The target is the tail assembly chaperone from Kairosalinivirus, possibly a single domain of it: MADYEIQGYEFNLVPRTKANIDSVQSIIEDNEEKRRKMIQFVQDLAEDKDDPTDLDTDEAEAKAKEELGYAEVMNQWELRRAIFKEALSGPTDQLDMEQVTWDQLEEVRTDFLPPSMRYLDVLDAS

The starting nanobody, numbered sequentially along its chain: EVQLVESGGGLVQAGGSLRLSCVASGITSDIIFLAWYRQPPGNERDWVATILDGKPFYADSVKGRFTVSRDNAKNTLYLQMNSLEPEDTATYYCWDQRNKIWGQGTLVTVSS

The two are predicted to dock like this:
Amino acid sequence: MADYEIQGYEFNLVPRTKANIDSVQSIIEDNEEKRRKMIQFVQDLAEDKDDPTDLDTDEAEAKAKEELGYAEVMNQWELRRAIFKEALSGPTDQLDMEQVTWDQLEEVRTDFLPPSMRYLDVLDAS
Amino acid sequence: EVQLVESGGGLVQAGGSLRLSCVASGITSDIIFLAWYRQPPGNERDWVATILDGKPFYADSVKGRFTVSRDNAKNTLYLQMNSLEPEDTATYYCWDQRNKIWGQGTLVTVSS
Repeated sequence: MADYEIQGYEFNLVPRTKANIDSVQSIIEDNEEKRRKMIQFVQDLAEDKDDPTDLDTDEAEAKAKEELGYAEVMNQWELRRAIFKEALSGPTDQLDMEQVTWDQLEEVRTDFLPPSMRYLDVLDAS
Repeated sequence: EVQLVESGGGLVQAGGSLRLSCVASGITSDIIFLAWYRQPPGNERDWVATILDGKPFYADSVKGRFTVSRDNAKNTLYLQMNSLEPEDTATYYCWDQRNKIWGQGTLVTVSS
């Protein structure tokens, strides 16, 4: 019996080997480090404003990524989709990812990395 | 969609304290960029305080008296207002910069 059925396709969690756990953890850790540095850069730009809402957030993010040399920083949806695809065995390329819900993404993430196995709590705080 | 609901307004005497809450419903954007504004009677909305992913910013008129914070677990923005003055009398609004959404406001009246 498959662990999940999504959009008519069957999926299983990849085995929780050290390699597979490390692969998912490195996706999380690398992205969160880049995201924190990008946010710090944006916060620093906001300090130059009398009213921080004068900051164009999209322009500030783009400038931060350029200055820090990051190609792309995943937002929370993109990050969870990356985890989802890495944690599942099955035809994830057949899925309409726009129709995969937040709850489905979170279920796979927490099933693969339950709280007792995680050391980064930033995703659980959100 | 994001909805913002303010609460905690009321009548307070000068020198007093009040804590406002803004509960966000729905999934917020990746960067948390939330603010408090206030509209004194008969005047335009003025910026009060901002939180940008945990970093607070304050208008000069409230620095040292007001504290903005956020409870991530409850997705709730707070404004702790101490040493209130009659000039702080206003309707206070929560603003989500990324989604361009206002709350409906909560009235604060500071009497002398």

All structures and outcomes here come from computation, not from experiment.

What does R98S do in CDR3 of the starting design, our first reference? It is predicted to be tolerated. Arginine packs against target T57 and forms salt bridges with target D58 and E61, while serine only grazes T57. Those bridges appear dispensable, but with nothing gained, the reference stays.

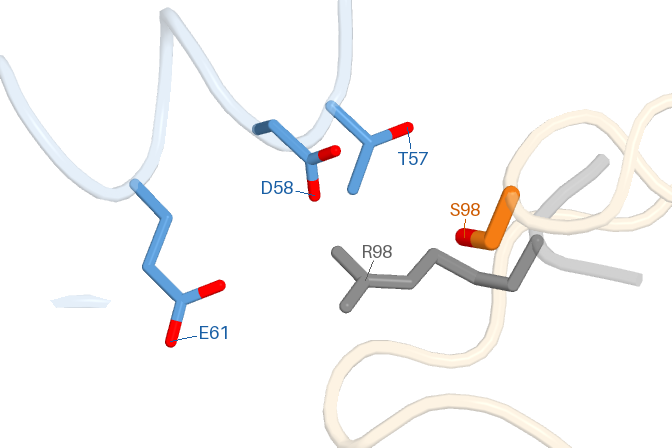
R98S beside target T57, D58 and E61, with the old side chain gray, the new one orange and target residues blue. Throughout, dashed lines are the polar contacts of just the one model drawn; only those that persist from model to model count as bonds in the text.

How does I31H fare in CDR1? The modelled interface deteriorates. Isoleucine rests against target E61, and the more polar histidine ring may fit that spot poorly. The variant has no reliable pose in which to check.

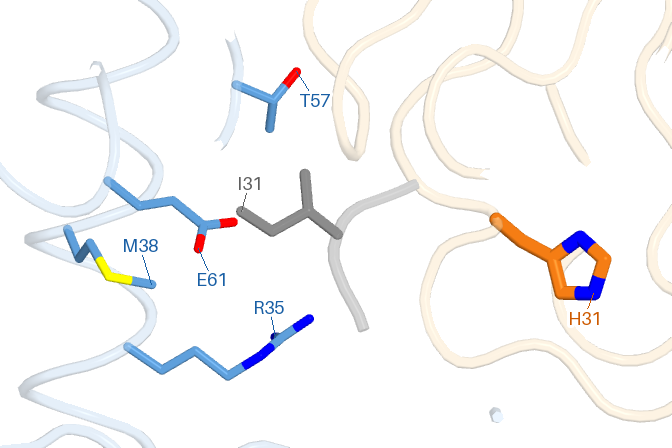
I31H laid onto the earlier design's pose, with target R35, M38, T57 and E61.

What about D53L in CDR2? It is inferior by the score. Like aspartate, leucine packs on target I39 and keeps a backbone hydrogen bond to target Q43, and binder F33 even gains a contact with target T57. The contacts do not explain the decline.

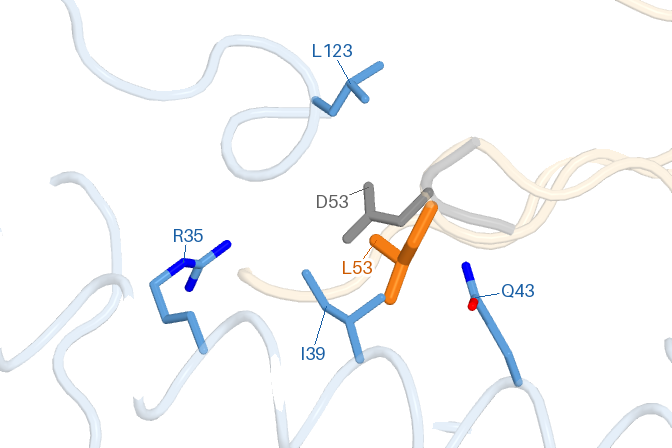
D53L with target R35, I39, Q43 and L123.

What follows from F33D in CDR1? This mutation is predicted to be severely damaging, and the binder can no longer be placed with confidence. Phenylalanine lies against target P52 and T53. Aspartate probably removes useful nonpolar surface while bringing a negative charge to an already acidic region.

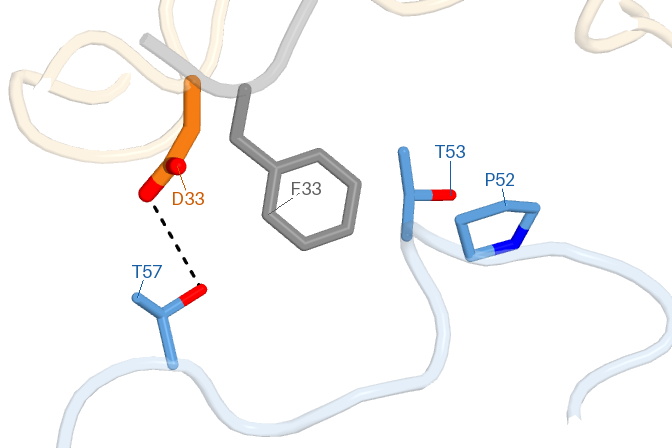
F33D with target P52, T53 and T57.

How does R98L compare with the reference? It is predicted to destabilize the complex, and its pose is uncertain. Leucine cannot form the salt bridges to target D58 and E61, but neither could the tolerated serine. The likelier problem is a hydrophobic side chain next to acids that prefer water or polar partners.

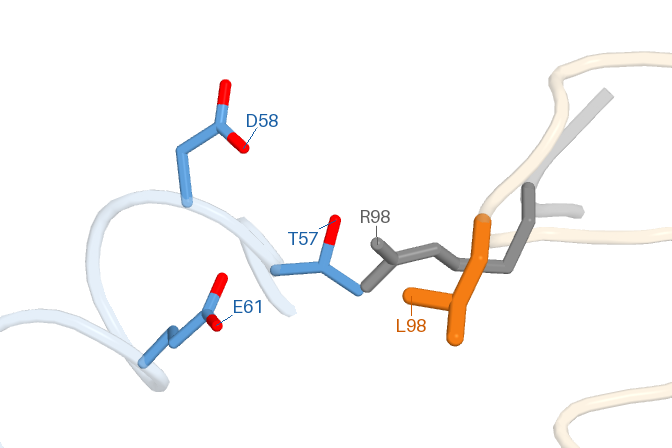
R98L with target T57, D58 and E61.

What happens with K55T in CDR2? The modelled interface deteriorates sharply, leaving no dependable pose. Lysine lies along target Q43 and E47 and forms a salt bridge with the latter. Short, uncharged threonine presumably supplies neither the reach nor the attraction.

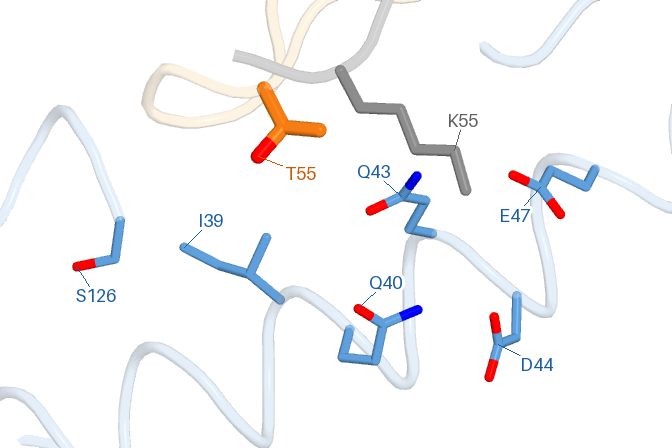
K55T with target residues including Q43, D44 and E47.

What is the effect of D30E in CDR1? The score is essentially unchanged, so the reference stands. Glutamate keeps aspartate's packing on target N75 and adds a backbone hydrogen bond to target R35, but its charge sits near the similarly negative target E61. Binder I31 gains packing on target M38, while binder R98 loses it on target T57. These gains and costs may cancel.

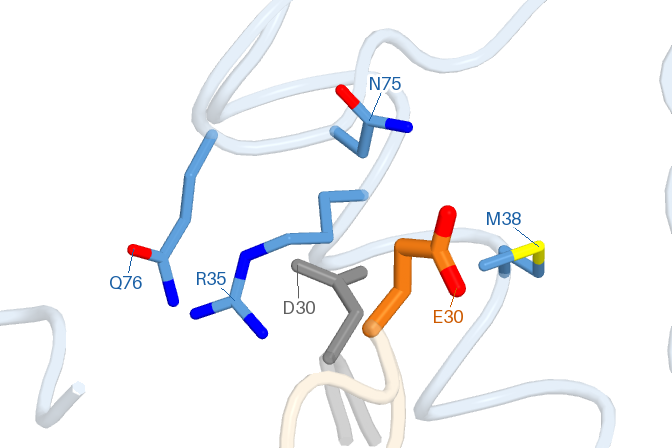
D30E with target R35, M38, N75 and Q76.

What if D30E is combined with F33S? The pair is predicted to be damaging, and no convincing pose emerges. Since D30E alone is neutral, suspicion falls on F33S. As with aspartate, a small polar side chain seems a poor replacement for the ring against target P52 and T53.

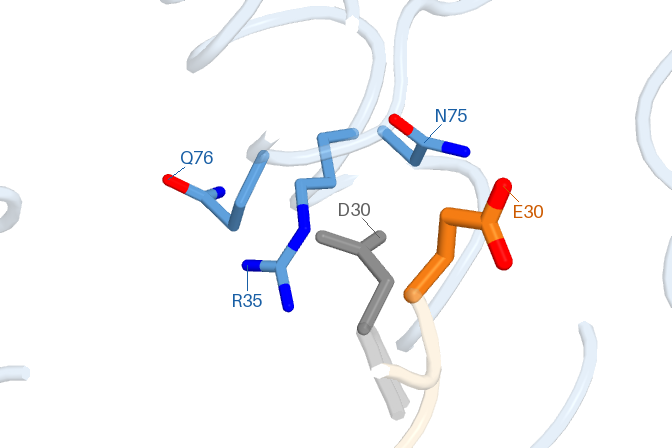
D30E, with the variant laid onto the earlier design's pose, beside target R35, N75 and Q76.

How do T50V and L52S perform together in CDR2? They are inferior by the score, with an unresolved binding pose. In the reference, binder T50 touches target P52, while binder L52 packs on target V42 and Q43 and makes a backbone hydrogen bond to Q43. Serine would offer less hydrophobic contact, and valine lacks threonine's hydroxyl, but this trial cannot separate their effects.

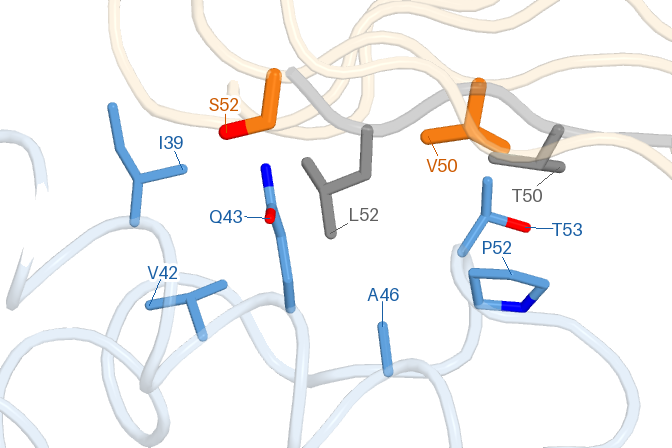
T50V and L52S with target residues including V42, Q43 and P52.

Where does R98K leave the design? The mutation is predicted to be tolerated, and the reference is retained. Lysine preserves the salt bridges to target D58 and E61 but gives up the packing on target T57, while binder I31 picks up target M38. Either positive side chain seems to suit this acidic patch.

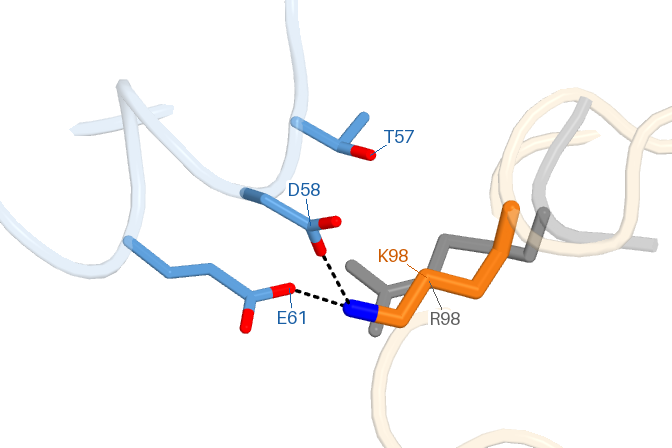
R98K with target T57, D58 and E61.

And L52F? It is predicted to destabilize the complex. Phenylalanine is hydrophobic like leucine, but its rigid ring may be too bulky for the space against target V42 and Q43. Without a trustworthy pose, that remains an inference.

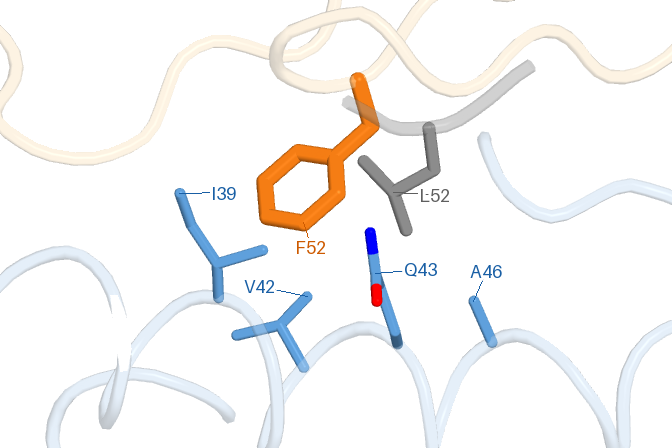
L52F with target I39, V42, Q43 and A46.

What does R98F bring? The modelled interface deteriorates. The ring packs on target T57, as binder F33 and Q97 now do, but the salt bridges disappear. Binder I31 also loses target E61, and binder D53 loses its backbone hydrogen bond to target Q43. Together with leucine, this suggests that hydrophobic bulk is unwelcome at position 98.

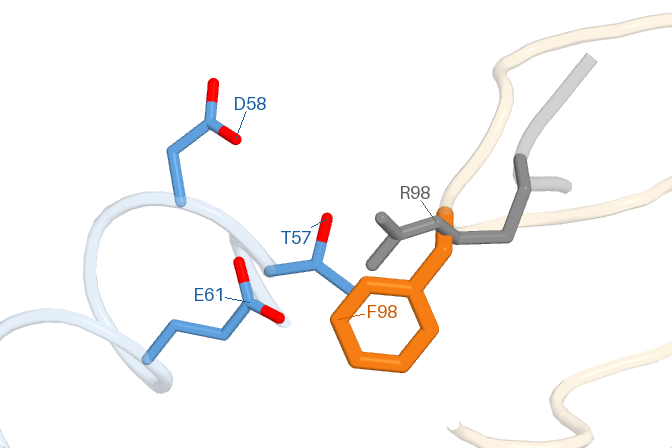
R98F with target T57, D58 and E61.

What comes of pairing F33I with D53N? The combination is predicted to be advantageous and becomes the reference. Isoleucine packs on target T57, where phenylalanine met P52 and T53. Asparagine keeps aspartate's contacts with target I39 and Q43 and adds target S126.

Nearby, binder I31 gains hydrophobic packing on target M38 and V42. There are apparent costs: binder Y37 and Q97 lose hydrogen bonds to target T53, and binder D30 comes close to the like charge of target E61. Better packing and less negative charge could both help, but neither mutation is tested alone.

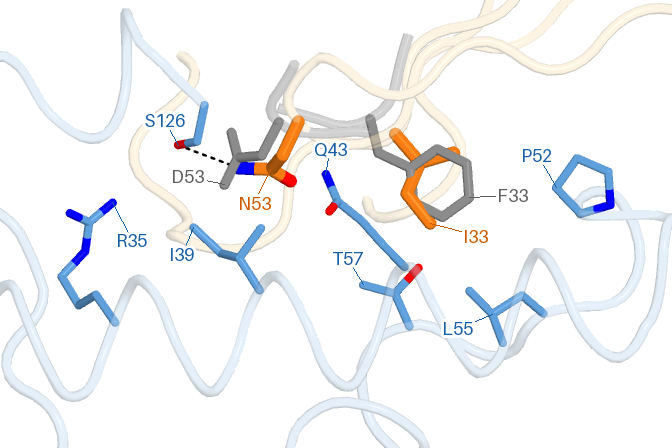
F33I and D53N with target residues including I39, Q43, T57 and S126.

How do I31F and I33Q affect this new reference? They are far inferior by the score. Phenylalanine keeps isoleucine's packing on target M38, I39, V42 and E61 but loses T57. Glutamine trades firm contact with T57 for glancing contacts with target P52, T53, L55 and T57. Binder Y37 and Q97 gain hydrogen bonds to target T53 and T57 respectively, although Q97 loses one to the backbone of target P52. Looser packing around T57 may be responsible, but the blame cannot be assigned to either mutation.

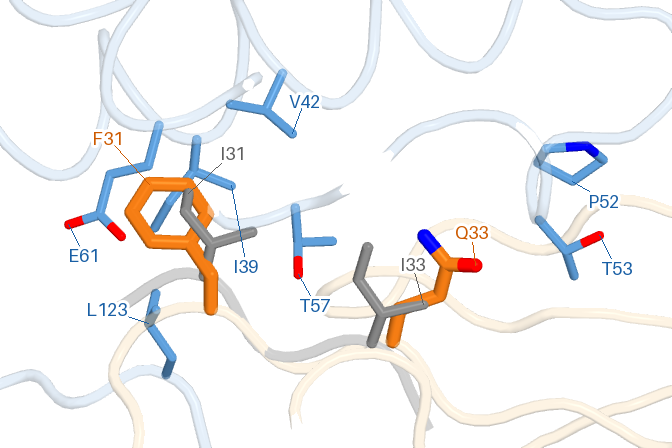
I31F and I33Q with target residues including I39, V42, T53, T57 and E61.

What does L52S do on its own? It is predicted to be highly damaging, and the pose becomes unreliable. Serine probably cannot replace leucine's packing on target V42 and Q43. It could also account for the earlier result with T50V, although the reference has since changed. With both serine and phenylalanine inferior, this site appears to favor a medium-sized hydrophobic residue.

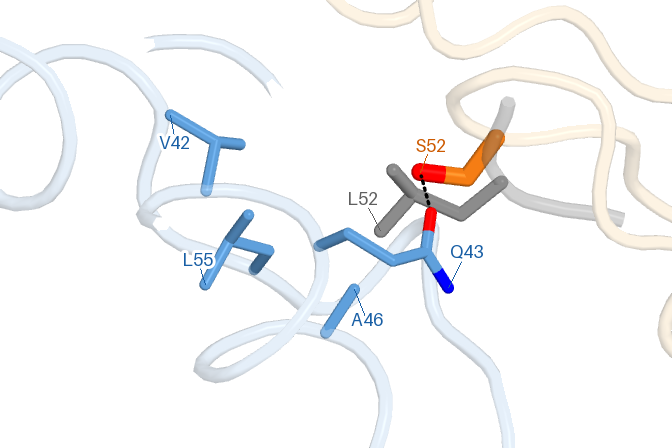
L52S with target V42, Q43, A46 and L55.

How does D30N play out? The modelled interface improves, and the mutation is carried forward. In the reference, aspartate packs on target R35 and M38 and forms a salt bridge with R35, but lies near target E61. Asparagine keeps the packing, hydrogen bonds to R35 and the backbone of target M74, and touches target N75. The neutral amide plausibly relieves repulsion from E61, which glutamate could not do.

Elsewhere, binder T28 gains contact with target W77 and binder I33 with target L55. The gain comes despite binder K55 losing its packing and salt bridge with target E47.

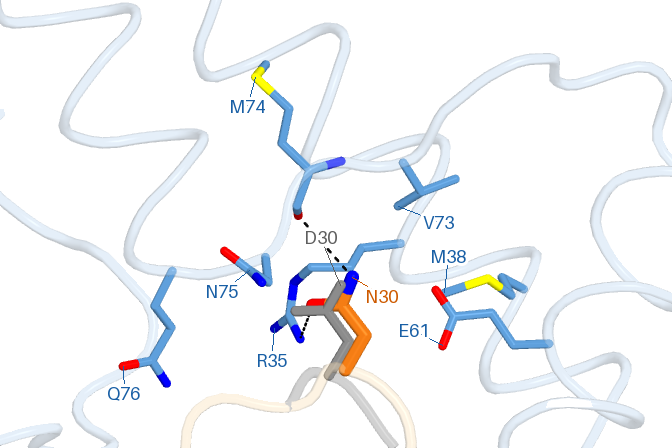
D30N with target residues including R35, M38, E61, M74 and N75.

What does Q97N change in CDR3? It is predicted to stabilize the complex and joins the reference. Asparagine retains glutamine's packing on target T53 and its hydrogen bond to the backbone of target L55, then adds one to target T57. The shorter side chain may position its amide better.

Binder Y37 gains hydrogen bonds to target D51 and T53, and binder K55 recovers its salt bridge. In exchange, binder T50 and R98 lose hydrogen bonds to target T53 and T57 respectively, and binder I33 leaves target L55.

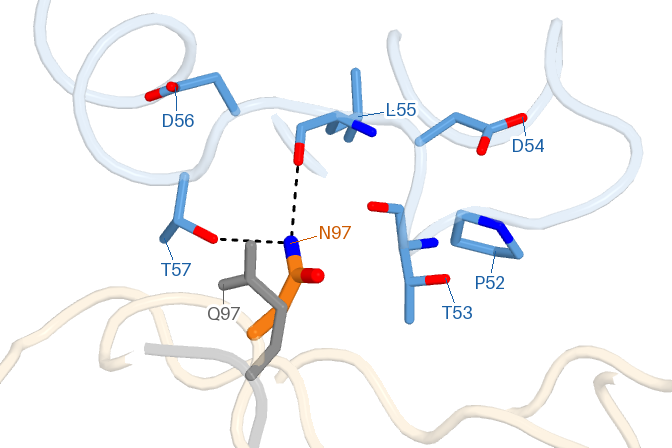
Q97N with target residues including T53, L55 and T57.

The best design carries D30N, F33I, D53N and Q97N. It is far superior to the start by the score, and its interface is confidently predicted: EVQLVESGGGLVQAGGSLRLSCVASGITSNIIILAWYRQPPGNERDWVATILNGKPFYADSVKGRFTVSRDNAKNTLYLQMNSLEPEDTATYYCWDNRNKIWGQGTLVTVSS

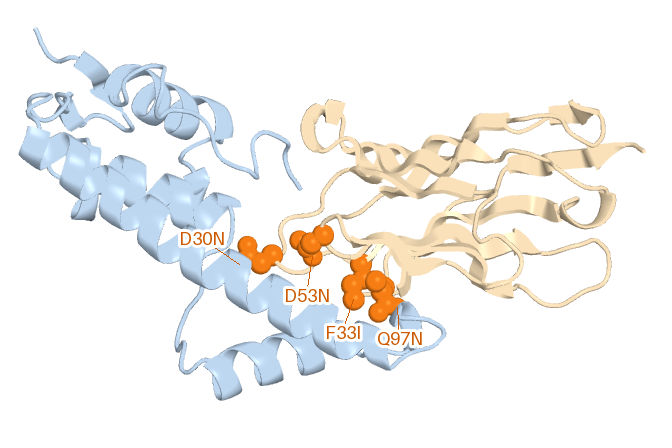
The final complex, with the target pale blue, the binder pale orange and side chains that differ from the start as orange spheres.

For this target, the predictions favor medium-sized aliphatic side chains at the heart of the interface: binder I31 against target M38, I39 and V42, binder I33 against target T57, and binder L52 against target V42 and Q43. Designs with polar replacements at these positions are all inferior by the score, as are those with phenylalanine at 31 or 52, though some carry a second mutation. Binder W47 and F57, never varied, add aromatic packing around target P52.

Around that core, the predictions favor neutral amides: binder N30 near target R35 and E61, binder N97 near target L55 and T57, and, less certainly, binder N53 beside target I39 and Q43. They also favor keeping lysine at binder position 55, facing target E47. Binder position 98 tolerates arginine, lysine or serine beside target D58 and E61. The things to avoid are hydrophobic bulk at 98, leucine at 53, a short neutral side chain at 55, and negative charge close to the target's acids.